Tuning an antibody Fv against a lipoprotein

The surface this antibody covers on its target, a lipoprotein, is made mostly of strands, together with a short arginine-serine-glycine loop and a turn at a valine. It mixes small residues with charged side chains and a few hydrophobic ones. All structures and binding outcomes described here come from computation, and none is measured.

Target sequence: MRPFLLAALAALALAGCQKSTETAITRTTANGVDTLYSKRTVVDGVARFECMASRSGQCHYLLLDPACRPDAACAKAPIRSFALAVGTTQEFRDLPKGFAQCVSEDRKEQCHRE

Starting design: VH: QVQLVQSGAEVKKPGSSVKVSCKASGGTKRYYLDSWVRQAPGQGLEWMGWIYAVFGTTHYAQKFQGRVTITADESTSTAYMELSSLRSEDTAVYYCARLEIGGAYWGQGTLVTVSS VL: DIQMTQSPSSLSASVGDRVTITCRASQGILSTLNWYQQKPGKAPKLLIYDASSLKSGVPSRFSGSGSGTDFTLTISSLQPEDFATYYCQQLFDAPFTFGQGTKVEIK

Here is the predicted structure of the unmutated complex.
Amino acid sequence: MRPFLLAALAALALAGCQKSTETAITRTTANGVDTLYSKRTVVDGVARFECMASRSGQCHYLLLDPACRPDAACAKAPIRSFALAVGTTQEFRDLPKGFAQCVSEDRKEQCHRE
Amino acid sequence: QVQLVQSGAEVKKPGSSVKVSCKASGGTKRYYLDSWVRQAPGQGLEWMGWIYAVFGTTHYAQKFQGRVTITADESTSTAYMELSSLRSEDTAVYYCARLEIGGAYWGQGTLVTVSS
Amino acid sequence: DIQMTQSPSSLSASVGDRVTITCRASQGILSTLNWYQQKPGKAPKLLIYDASSLKSGVPSRFSGSGSGTDFTLTISSLQPEDFATYYCQQLFDAPFTFGQGTKVEIK
Repeated sequence: MRPFLLAALAALALAGCQKSTETAITRTTANGVDTLYSKRTVVDGVARFECMASRSGQCHYLLLDPACRPDAACAKAPIRSFALAVGTTQEFRDLPKGFAQCVSEDRKEQCHRE
Repeated sequence: QVQLVQSGAEVKKPGSSVKVSCKASGGTKRYYLDSWVRQAPGQGLEWMGWIYAVFGTTHYAQKFQGRVTITADESTSTAYMELSSLRSEDTAVYYCARLEIGGAYWGQGTLVTVSS
Repeated sequence: DIQMTQSPSSLSASVGDRVTITCRASQGILSTLNWYQQKPGKAPKLLIYDASSLKSGVPSRFSGSGSGTDFTLTISSLQPEDFATYYCQQLFDAPFTFGQGTKVEIK
């Protein structure tokens, strides 16, 4: 770990409350066309989901407990299951920190393949 | 800003079909849904269906299933709505509307009158 | 289908009044709800998307709130140009149904 990174974090903490921003992009492309394109941003605990493209006309989301991995079976049920039409957004303010997700063109009951 | 311009008013007889066009200009986005919405005289807005033009994917309200066909021609930036087996209750203004992130844009409307 | 019920169906108000219009969904729709303004002979115009996000260029006297099943459009100080019919629309599940409308008339 480099001393400069620790000094930068300490300087930001001393300047007051620090905004946190996380971005996750799910994007698949075939023949030059996006078949799935979704953007999630988390700013100060507010998660915003944008559906920009999906072959079905809707992006389908499963949001998972932080203990779950999207590529494995999990005993815990998804914390959210929802869809967004292309050109729509959805915010959540009550998601646990570190939640996992998968995004798909069609509705799924689970993120992993069986 | 995207602008949607629709075809002109039509007078139709019961049992016939109508096809309304909606031409887009000024838009830069490739991925969008074009919806069709109608409004009978003195009534509210009624959603009919959408098309996701880049794939030709459609969804129709059950009320119109079997009578409505929504298509798009990306080369001319034009969507179409065809309603068949017209009856007097289909007299309405028909709108196209485009849904995009942060926006919803509407055509000027097309009056279709079905005279019995 | 998700039914959207607006209240009231109509109201009379004076310029400067605070106006509140509600929209109730027959099931949870998260915050996937738009508000539109429509004047006679004109197409609807987007005011609010995603329940609470103000469309660019719309006056800040318009605001939206709510999530789940209960939603509110508020006009903080009614202006002469705000006399119109207002519609909510859910975008949670097709068919993307509208409320029946609320007509705001001058008193």

Residues are numbered sequentially along each chain, without a standard antibody scheme. Each round changes the running best, which at first is the starting design.

Q: What does arginine in place of heavy-chain Ile101 do?

A: The isoleucine rests against target Glu50, Gly87, Thr88 and Thr89, and shares a backbone hydrogen bond with Gly87. The modelled interface holds about level, and the substitution is not kept. Arginine only grazes target Gly87, and heavy-chain Leu99 leaves target Thr88. The contacts do not explain why these losses cost so little.

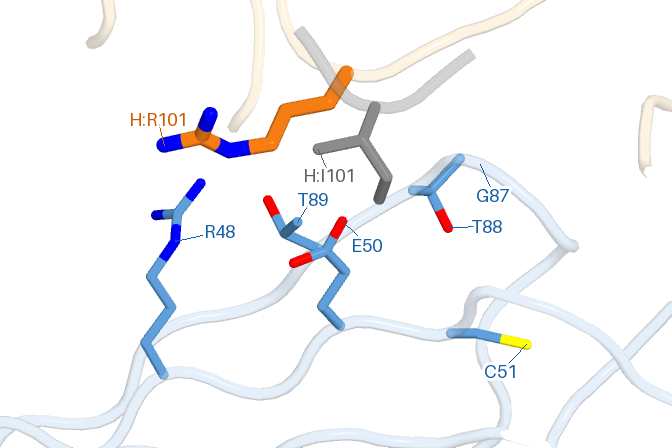
Arginine (orange) in place of heavy-chain Ile101 (gray), with target residues including Glu50 and Gly87 in blue. The close-ups each come from a single predicted structure, whose polar contacts are dashed; the text follows the consensus of the predictions, so the two can differ.

Q: What about leucine in place of heavy-chain Tyr31, glutamine in place of light-chain Asp50 and leucine in place of light-chain Phe96?

A: The tyrosine hydrogen-bonds to target Asp34 and touches Ala53. The aspartate forms a salt bridge with target Arg48 and a hydrogen bond with Thr89, and the phenylalanine meets target Ala85. The modelled interface deteriorates sharply, so the set is dropped. The antibody can no longer be placed reliably. Removing polar anchors from both chains may be why, though no single substitution can be blamed.

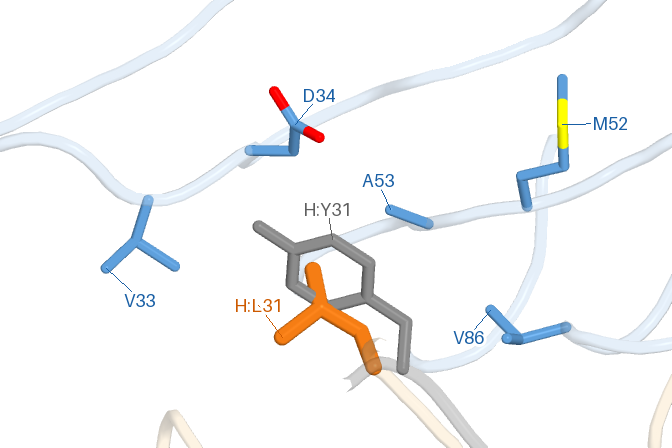
Leucine in place of heavy-chain Tyr31, with target Asp34, Met52 and Ala53.

Q: How does glutamine in place of light-chain Ser31 fare?

A: The serine hydrogen-bonds to target Gln90 through both backbone and side chain. The change is expected to make little difference, and serine stays. Glutamine keeps the backbone bond, lies along target Gln90 and bonds to the backbone of Glu91, apparently an even trade.

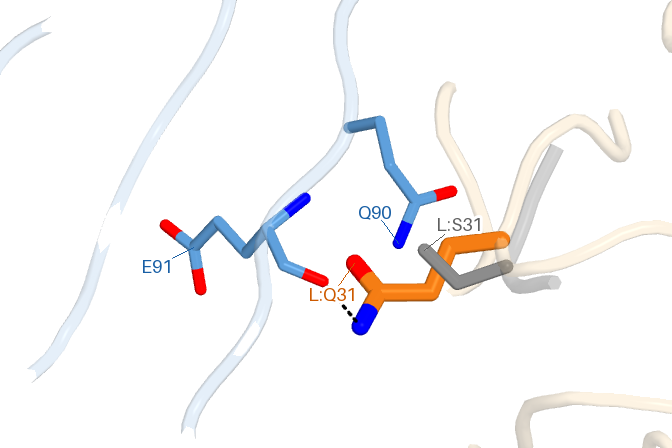
Glutamine in place of light-chain Ser31, with target Gln90 and Glu91.

Q: What happens with phenylalanine in place of heavy-chain Tyr52?

A: The tyrosine contacts target Ser54, Arg55, Gly57 and Val86, and hydrogen-bonds to the Ser54 backbone. The modelled interface improves, making this the running best. Phenylalanine gives up that bond and trades target Arg55 for Ala53. Heavy-chain Tyr31 and Phe55 gain contact with target Met52 and Asp34 respectively, although heavy-chain Ile101 loses its backbone bond. Without the hydroxyl, the neighbouring rings may settle more snugly.

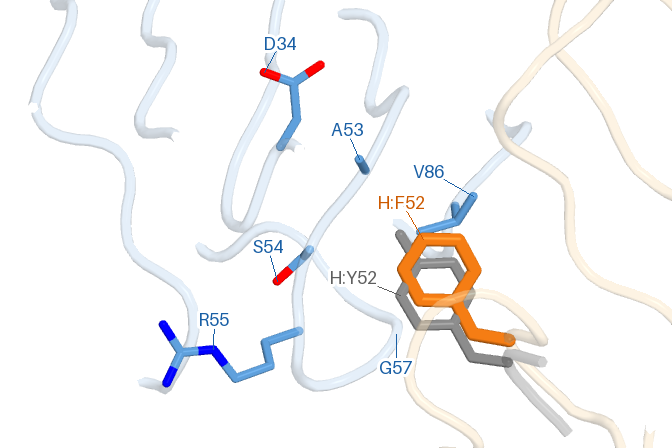
Phenylalanine in place of heavy-chain Tyr52, with target Ala53, Ser54, Gly57 and Val86.

Q: What comes of lysine in place of light-chain Ala94?

A: The alanine has no lasting contact with the target. The prediction hardly moves, and lysine is not adopted. It hydrogen-bonds to target Gln58, while heavy-chain Tyr31 loses target Met52. A bond from so flexible a side chain may be worth little.

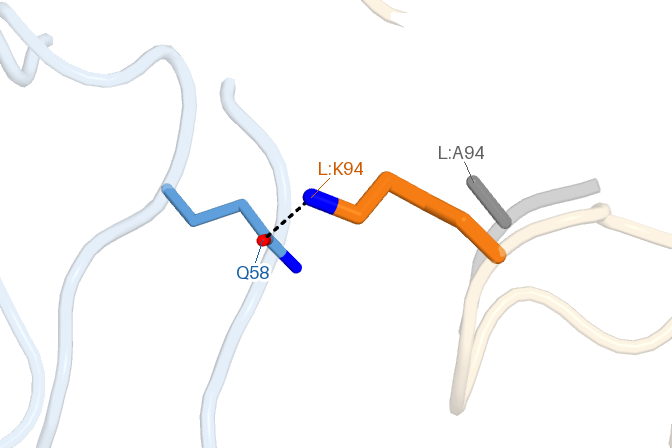
Lysine in place of light-chain Ala94, with target Gln58.

Q: In the heavy chain, what about tyrosine in place of Lys29, proline in place of Ala53 and arginine in place of Ile101?

A: Only the isoleucine has steady contacts, now with target Glu50, Met52, Gly87 and Thr89. The combination is expected to hurt badly and is discarded. Tyrosine bonds to the backbone of target Met52, arginine forms a salt bridge with target Glu50, and proline finds no partner. The contacts that heavy-chain Tyr31, Phe52 and Phe55 had gained all vanish, which may outweigh the new polar bonds.

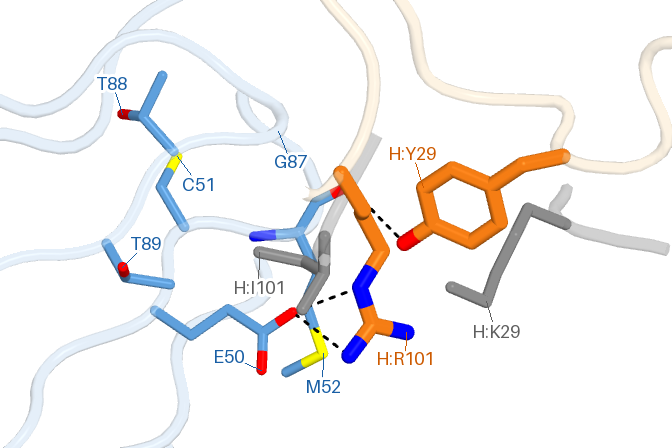
Arginine in place of heavy-chain Ile101 and tyrosine in place of heavy-chain Lys29, with target Glu50, Met52 and Gly87.

Q: And tyrosine in place of heavy-chain Lys29 on its own?

A: The lysine has no regular partner on the target. The modelled interface deteriorates, so lysine remains. Tyrosine merely brushes target Met52, and heavy-chain Tyr31 again loses that residue, suggesting that the added ring disturbs its neighbour.

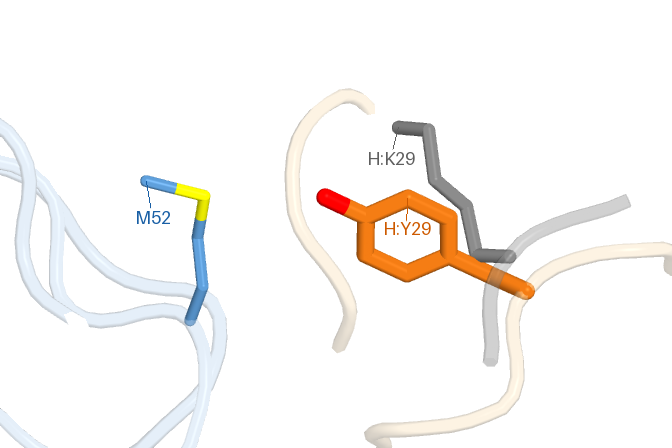
Tyrosine in place of heavy-chain Lys29, with target Met52.

Q: What follows from isoleucine in place of heavy-chain Trp50, valine in place of heavy-chain Thr57 and valine in place of light-chain Phe92?

A: The tryptophan covers target Gly57, the threonine bonds to the backbone of target Arg55 and touches Ser56, and the phenylalanine grazes target Gln58. This set is expected to hurt greatly and is left behind. Isoleucine makes no steady contact, and heavy-chain Val57 only skims the loop. Light-chain Val92 and Thr32 gain hydrogen bonds to target Gln58 and Gln90 respectively, but the looser hold on the loop probably matters more.

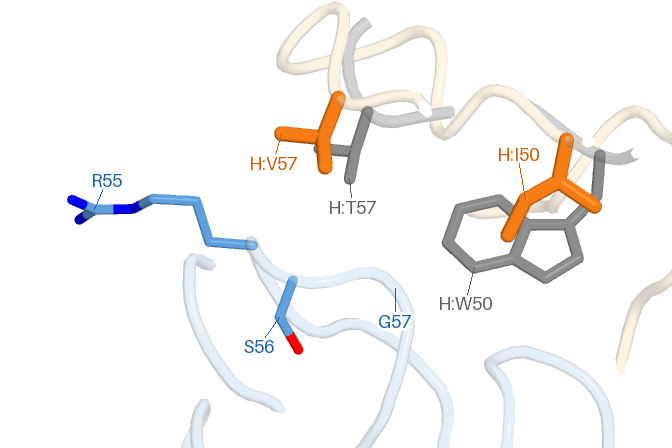
Valine in place of heavy-chain Thr57 and isoleucine in place of heavy-chain Trp50, with target Arg55, Ser56 and Gly57.

Q: What does arginine in place of heavy-chain Ile101 do alone, now that heavy-chain Phe52 is present?

A: The isoleucine lies against target Glu50, Met52, Gly87 and Thr89. This time the modelled interface deteriorates, and isoleucine stays. Arginine forms a salt bridge with target Glu50 but gives up the other partners, while heavy-chain Phe55 and Leu99 also lose contacts. Charges pay to shed water, so the bridge may not repay the lost packing.

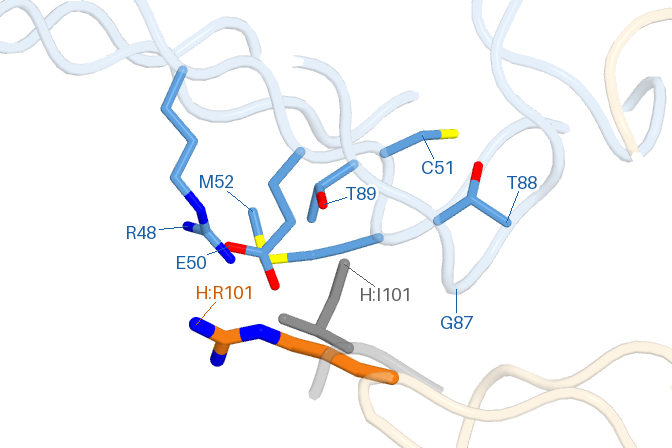
Arginine in place of heavy-chain Ile101, with target Glu50, Met52, Gly87 and Thr89.

Q: How about tyrosine in place of light-chain Phe92?

A: The phenylalanine only just reaches target Gln58. The substitution is expected neither to help nor to hurt, and is not kept. Tyrosine has no steady contact, so the hydroxyl seems to have little to act on.

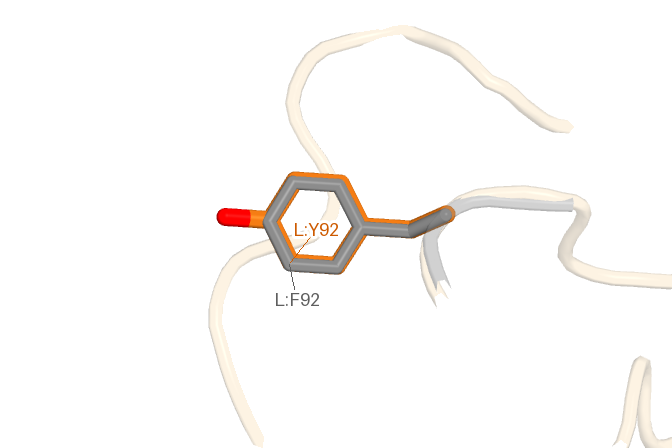
Tyrosine in place of light-chain Phe92, with no target residue near enough to draw.

Q: What if the heavy chain has valine in place of Tyr31, methionine in place of Leu33 and valine in place of Ile101?

A: The tyrosine bonds to target Asp34 and contacts Tyr37, Met52 and Ala53. The leucine meets target Val86, and the isoleucine spans target Glu50, Met52, Gly87 and Thr89. The modelled interface deteriorates severely, and the running best stands. Heavy-chain Val31 keeps only target Ala53, methionine scarcely reaches target Val86, and heavy-chain Val101 retains most of isoleucine's partners. Losing the tyrosine looks the likeliest cause, though it is not tested alone.

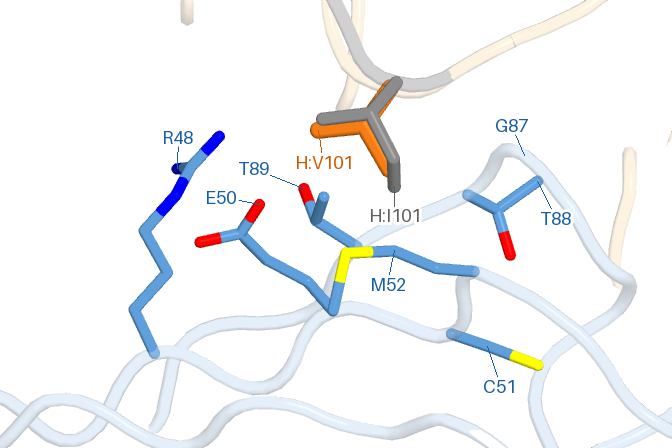
Valine in place of heavy-chain Ile101, with target Glu50, Gly87 and Thr89.

Q: What if the heavy chain has proline in place of Val54, asparagine in place of Gly102 and methionine in place of Ala104?

A: The valine brushes target Val33, and the other two have no steady contact. Together the substitutions are expected to help, and all enter the running best. Asparagine hydrogen-bonds to target Arg48, proline still brushes target Val33, and methionine has no target partner. Heavy-chain Tyr31 trades part of its hold on target Asp34 for a bond to target Arg27, a residue now also near the like-charged heavy-chain Arg30. The new bonds or a stiffer loop could explain the gain, but their shares cannot be separated.

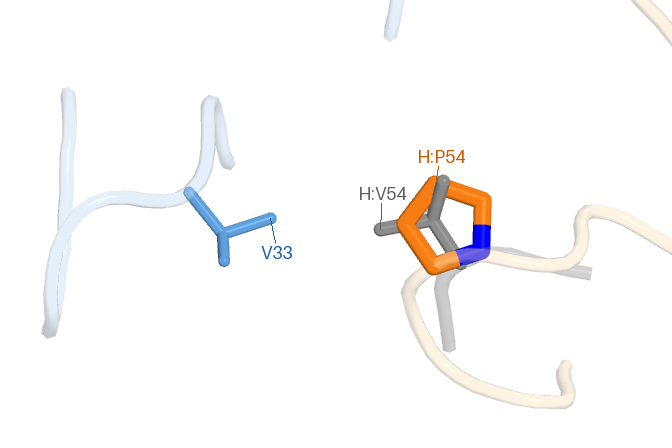
Proline in place of heavy-chain Val54, with target Val33.

Q: What comes of glutamine in place of heavy-chain Glu100, valine in place of light-chain Thr32 and tyrosine in place of light-chain Phe92?

A: The old contacts are all faint: glutamate with target Gly87, threonine with target Leu84, Thr89 and Gln90, and phenylalanine with target Gln58. The modelled interface improves, and all three are carried forward. Valine settles against target Thr88, while the other two remain marginal. That packing, or removing a charge at the interface, may be responsible, since the tyrosine alone made little difference earlier.

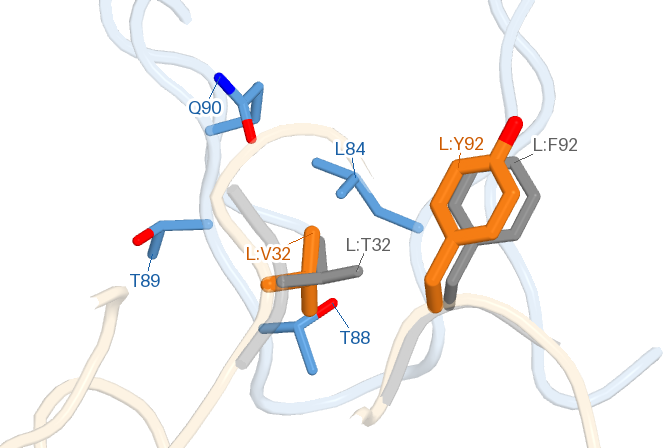
Valine in place of light-chain Thr32 and tyrosine in place of light-chain Phe92, with target Leu84, Thr88, Thr89 and Gln90.

Q: What happens with tyrosine in place of heavy-chain Phe52, phenylalanine in place of light-chain Tyr92 and glutamate in place of light-chain Pro95?

A: Heavy-chain Phe52 contacts target Ala53, Ser54 and Val86, light-chain Tyr92 grazes target Gln58, and the proline has no steady partner. The modelled interface comes out about even, and nothing is adopted. The restored tyrosine adds target Gly57, the phenylalanine skims target Ala83, and glutamate makes no lasting contact. Either ring seems workable at heavy-chain position 52 here, though opposing effects could be cancelling.

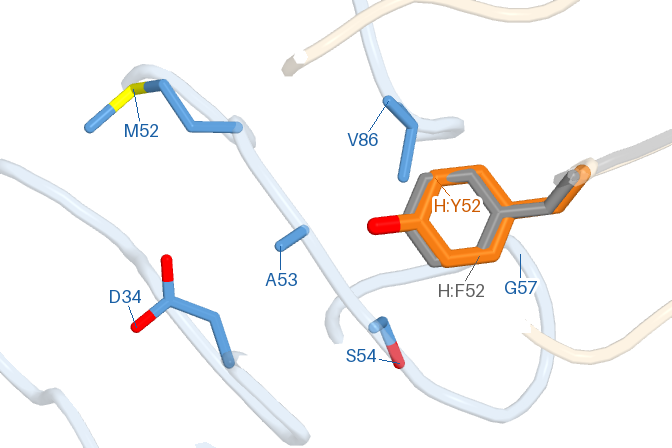
Tyrosine in place of heavy-chain Phe52, with target Ala53, Ser54, Gly57 and Val86.

Q: What about glutamine in place of heavy-chain Phe52, phenylalanine in place of light-chain Asp50 and tyrosine in place of light-chain Phe96?

A: The heavy-chain ring sits against target Ala53, Ser54 and Val86, the aspartate bonds to target Thr89, and the light-chain ring meets target Ala85. The set is expected to hurt and is dropped. Glutamine bonds to the backbone of target Ser54 and Arg55 but loses the ring's packing. The new phenylalanine lies along target Thr89, Gln90 and Glu91 without a hydrogen bond, and tyrosine only grazes target Gln58 and Ala85. Polar and nonpolar groups may each have landed where the other suits better.

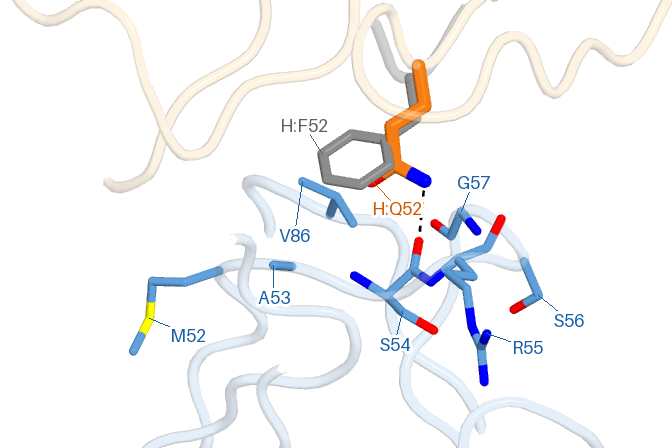
Glutamine in place of heavy-chain Phe52, with target Ala53, Ser54, Arg55 and Val86.

Q: How does arginine in place of heavy-chain Ile101 fare between its new neighbours, Gln100 and Asn102?

A: The isoleucine touches target Glu50, Gly87 and Thr89. The modelled interface deteriorates, so it is retained. Arginine makes a salt bridge with target Glu50 and a backbone bond with Gly87. Heavy-chain Asn102 leaves target Arg48 for the backbone of Gly87 and Thr89, and light-chain Asp50 loses its bond to target Thr89. The new bonds seem not to offset the lost packing and displaced partners.

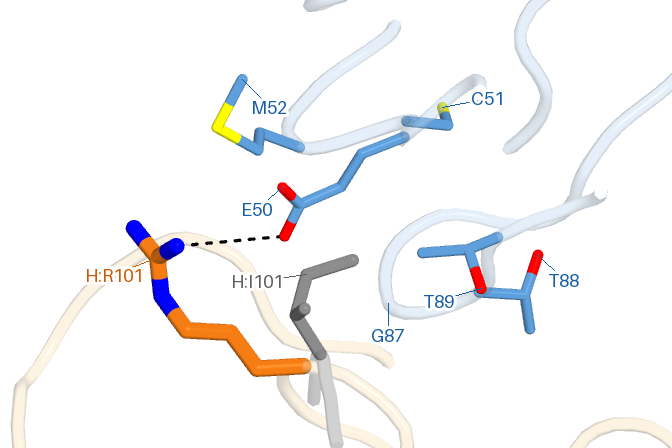
Arginine in place of heavy-chain Ile101, with target Glu50, Gly87 and Thr89.

Q: What follows from valine in place of heavy-chain Phe52, asparagine in place of heavy-chain Ile101 and threonine in place of light-chain Ser31?

A: The phenylalanine covers target Ala53, Ser54 and Val86, the isoleucine covers target Glu50, Gly87 and Thr89, and the serine's backbone bonds to target Gln90. These substitutions are expected to hurt and are not kept. Valine reaches only target Gly57, asparagine makes just a backbone bond with target Gly87, and threonine bonds to target Gln90. Heavy-chain Tyr31 shifts back toward target Asp34, losing Arg27, Tyr37 and Met52. Reduced hydrophobic packing is a plausible cause.

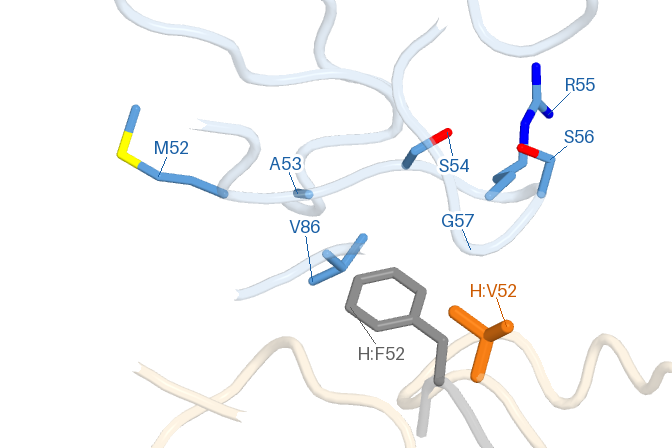
Valine in place of heavy-chain Phe52, with target Ala53, Ser54, Gly57 and Val86.

The best design overall carries heavy-chain Phe52, Pro54, Gln100, Asn102 and Met104, with light-chain Val32 and Tyr92. Its interface is modelled with confidence and is predicted to be far better than the starting one.

Its sequence: VH: QVQLVQSGAEVKKPGSSVKVSCKASGGTKRYYLDSWVRQAPGQGLEWMGWIFAPFGTTHYAQKFQGRVTITADESTSTAYMELSSLRSEDTAVYYCARLQINGMYWGQGTLVTVSS VL: DIQMTQSPSSLSASVGDRVTITCRASQGILSVLNWYQQKPGKAPKLLIYDASSLKSGVPSRFSGSGSGTDFTLTISSLQPEDFATYYCQQLYDAPFTFGQGTKVEIK

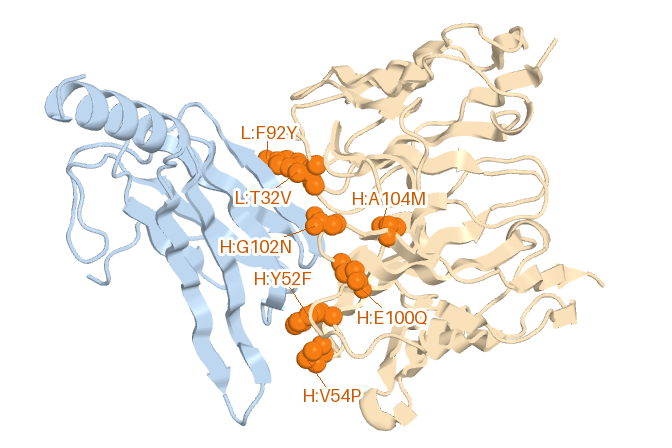
The whole final complex, with the target in pale blue, the binder in pale orange and the side chains that differ from the start as orange spheres.

Against this target, the predictions favor aromatic rings over the stretch from target Met52 to Gly57 and beside target Asp34. Heavy-chain Tyr31 supplies both packing and hydrogen bonds, supported by heavy-chain Trp50, Phe52 and Phe55, while the small, polar heavy-chain Thr57 bonds to the loop's backbone.

Along target Ala85 to Thr89, they favor hydrophobic side chains: heavy-chain Leu33, Leu99 and Ile101, and light-chain Val32 and Phe96. Light-chain Leu30 covers target Phe82 and Phe92. Short polar residues complete the modelled interface, with heavy-chain Asn102 at target Arg48, light-chain Asp50 at target Thr89 and light-chain Ser31 at target Gln90.

The predictions disfavor tyrosine at heavy-chain position 29, and arginine at heavy-chain position 101 is neutral at best. They also disfavor giving up the rings at heavy-chain positions 31, 50 and 52, although that evidence comes only from combined substitutions. On this surface, an added salt bridge or hydrogen bond is seldom expected to help when it displaces close packing.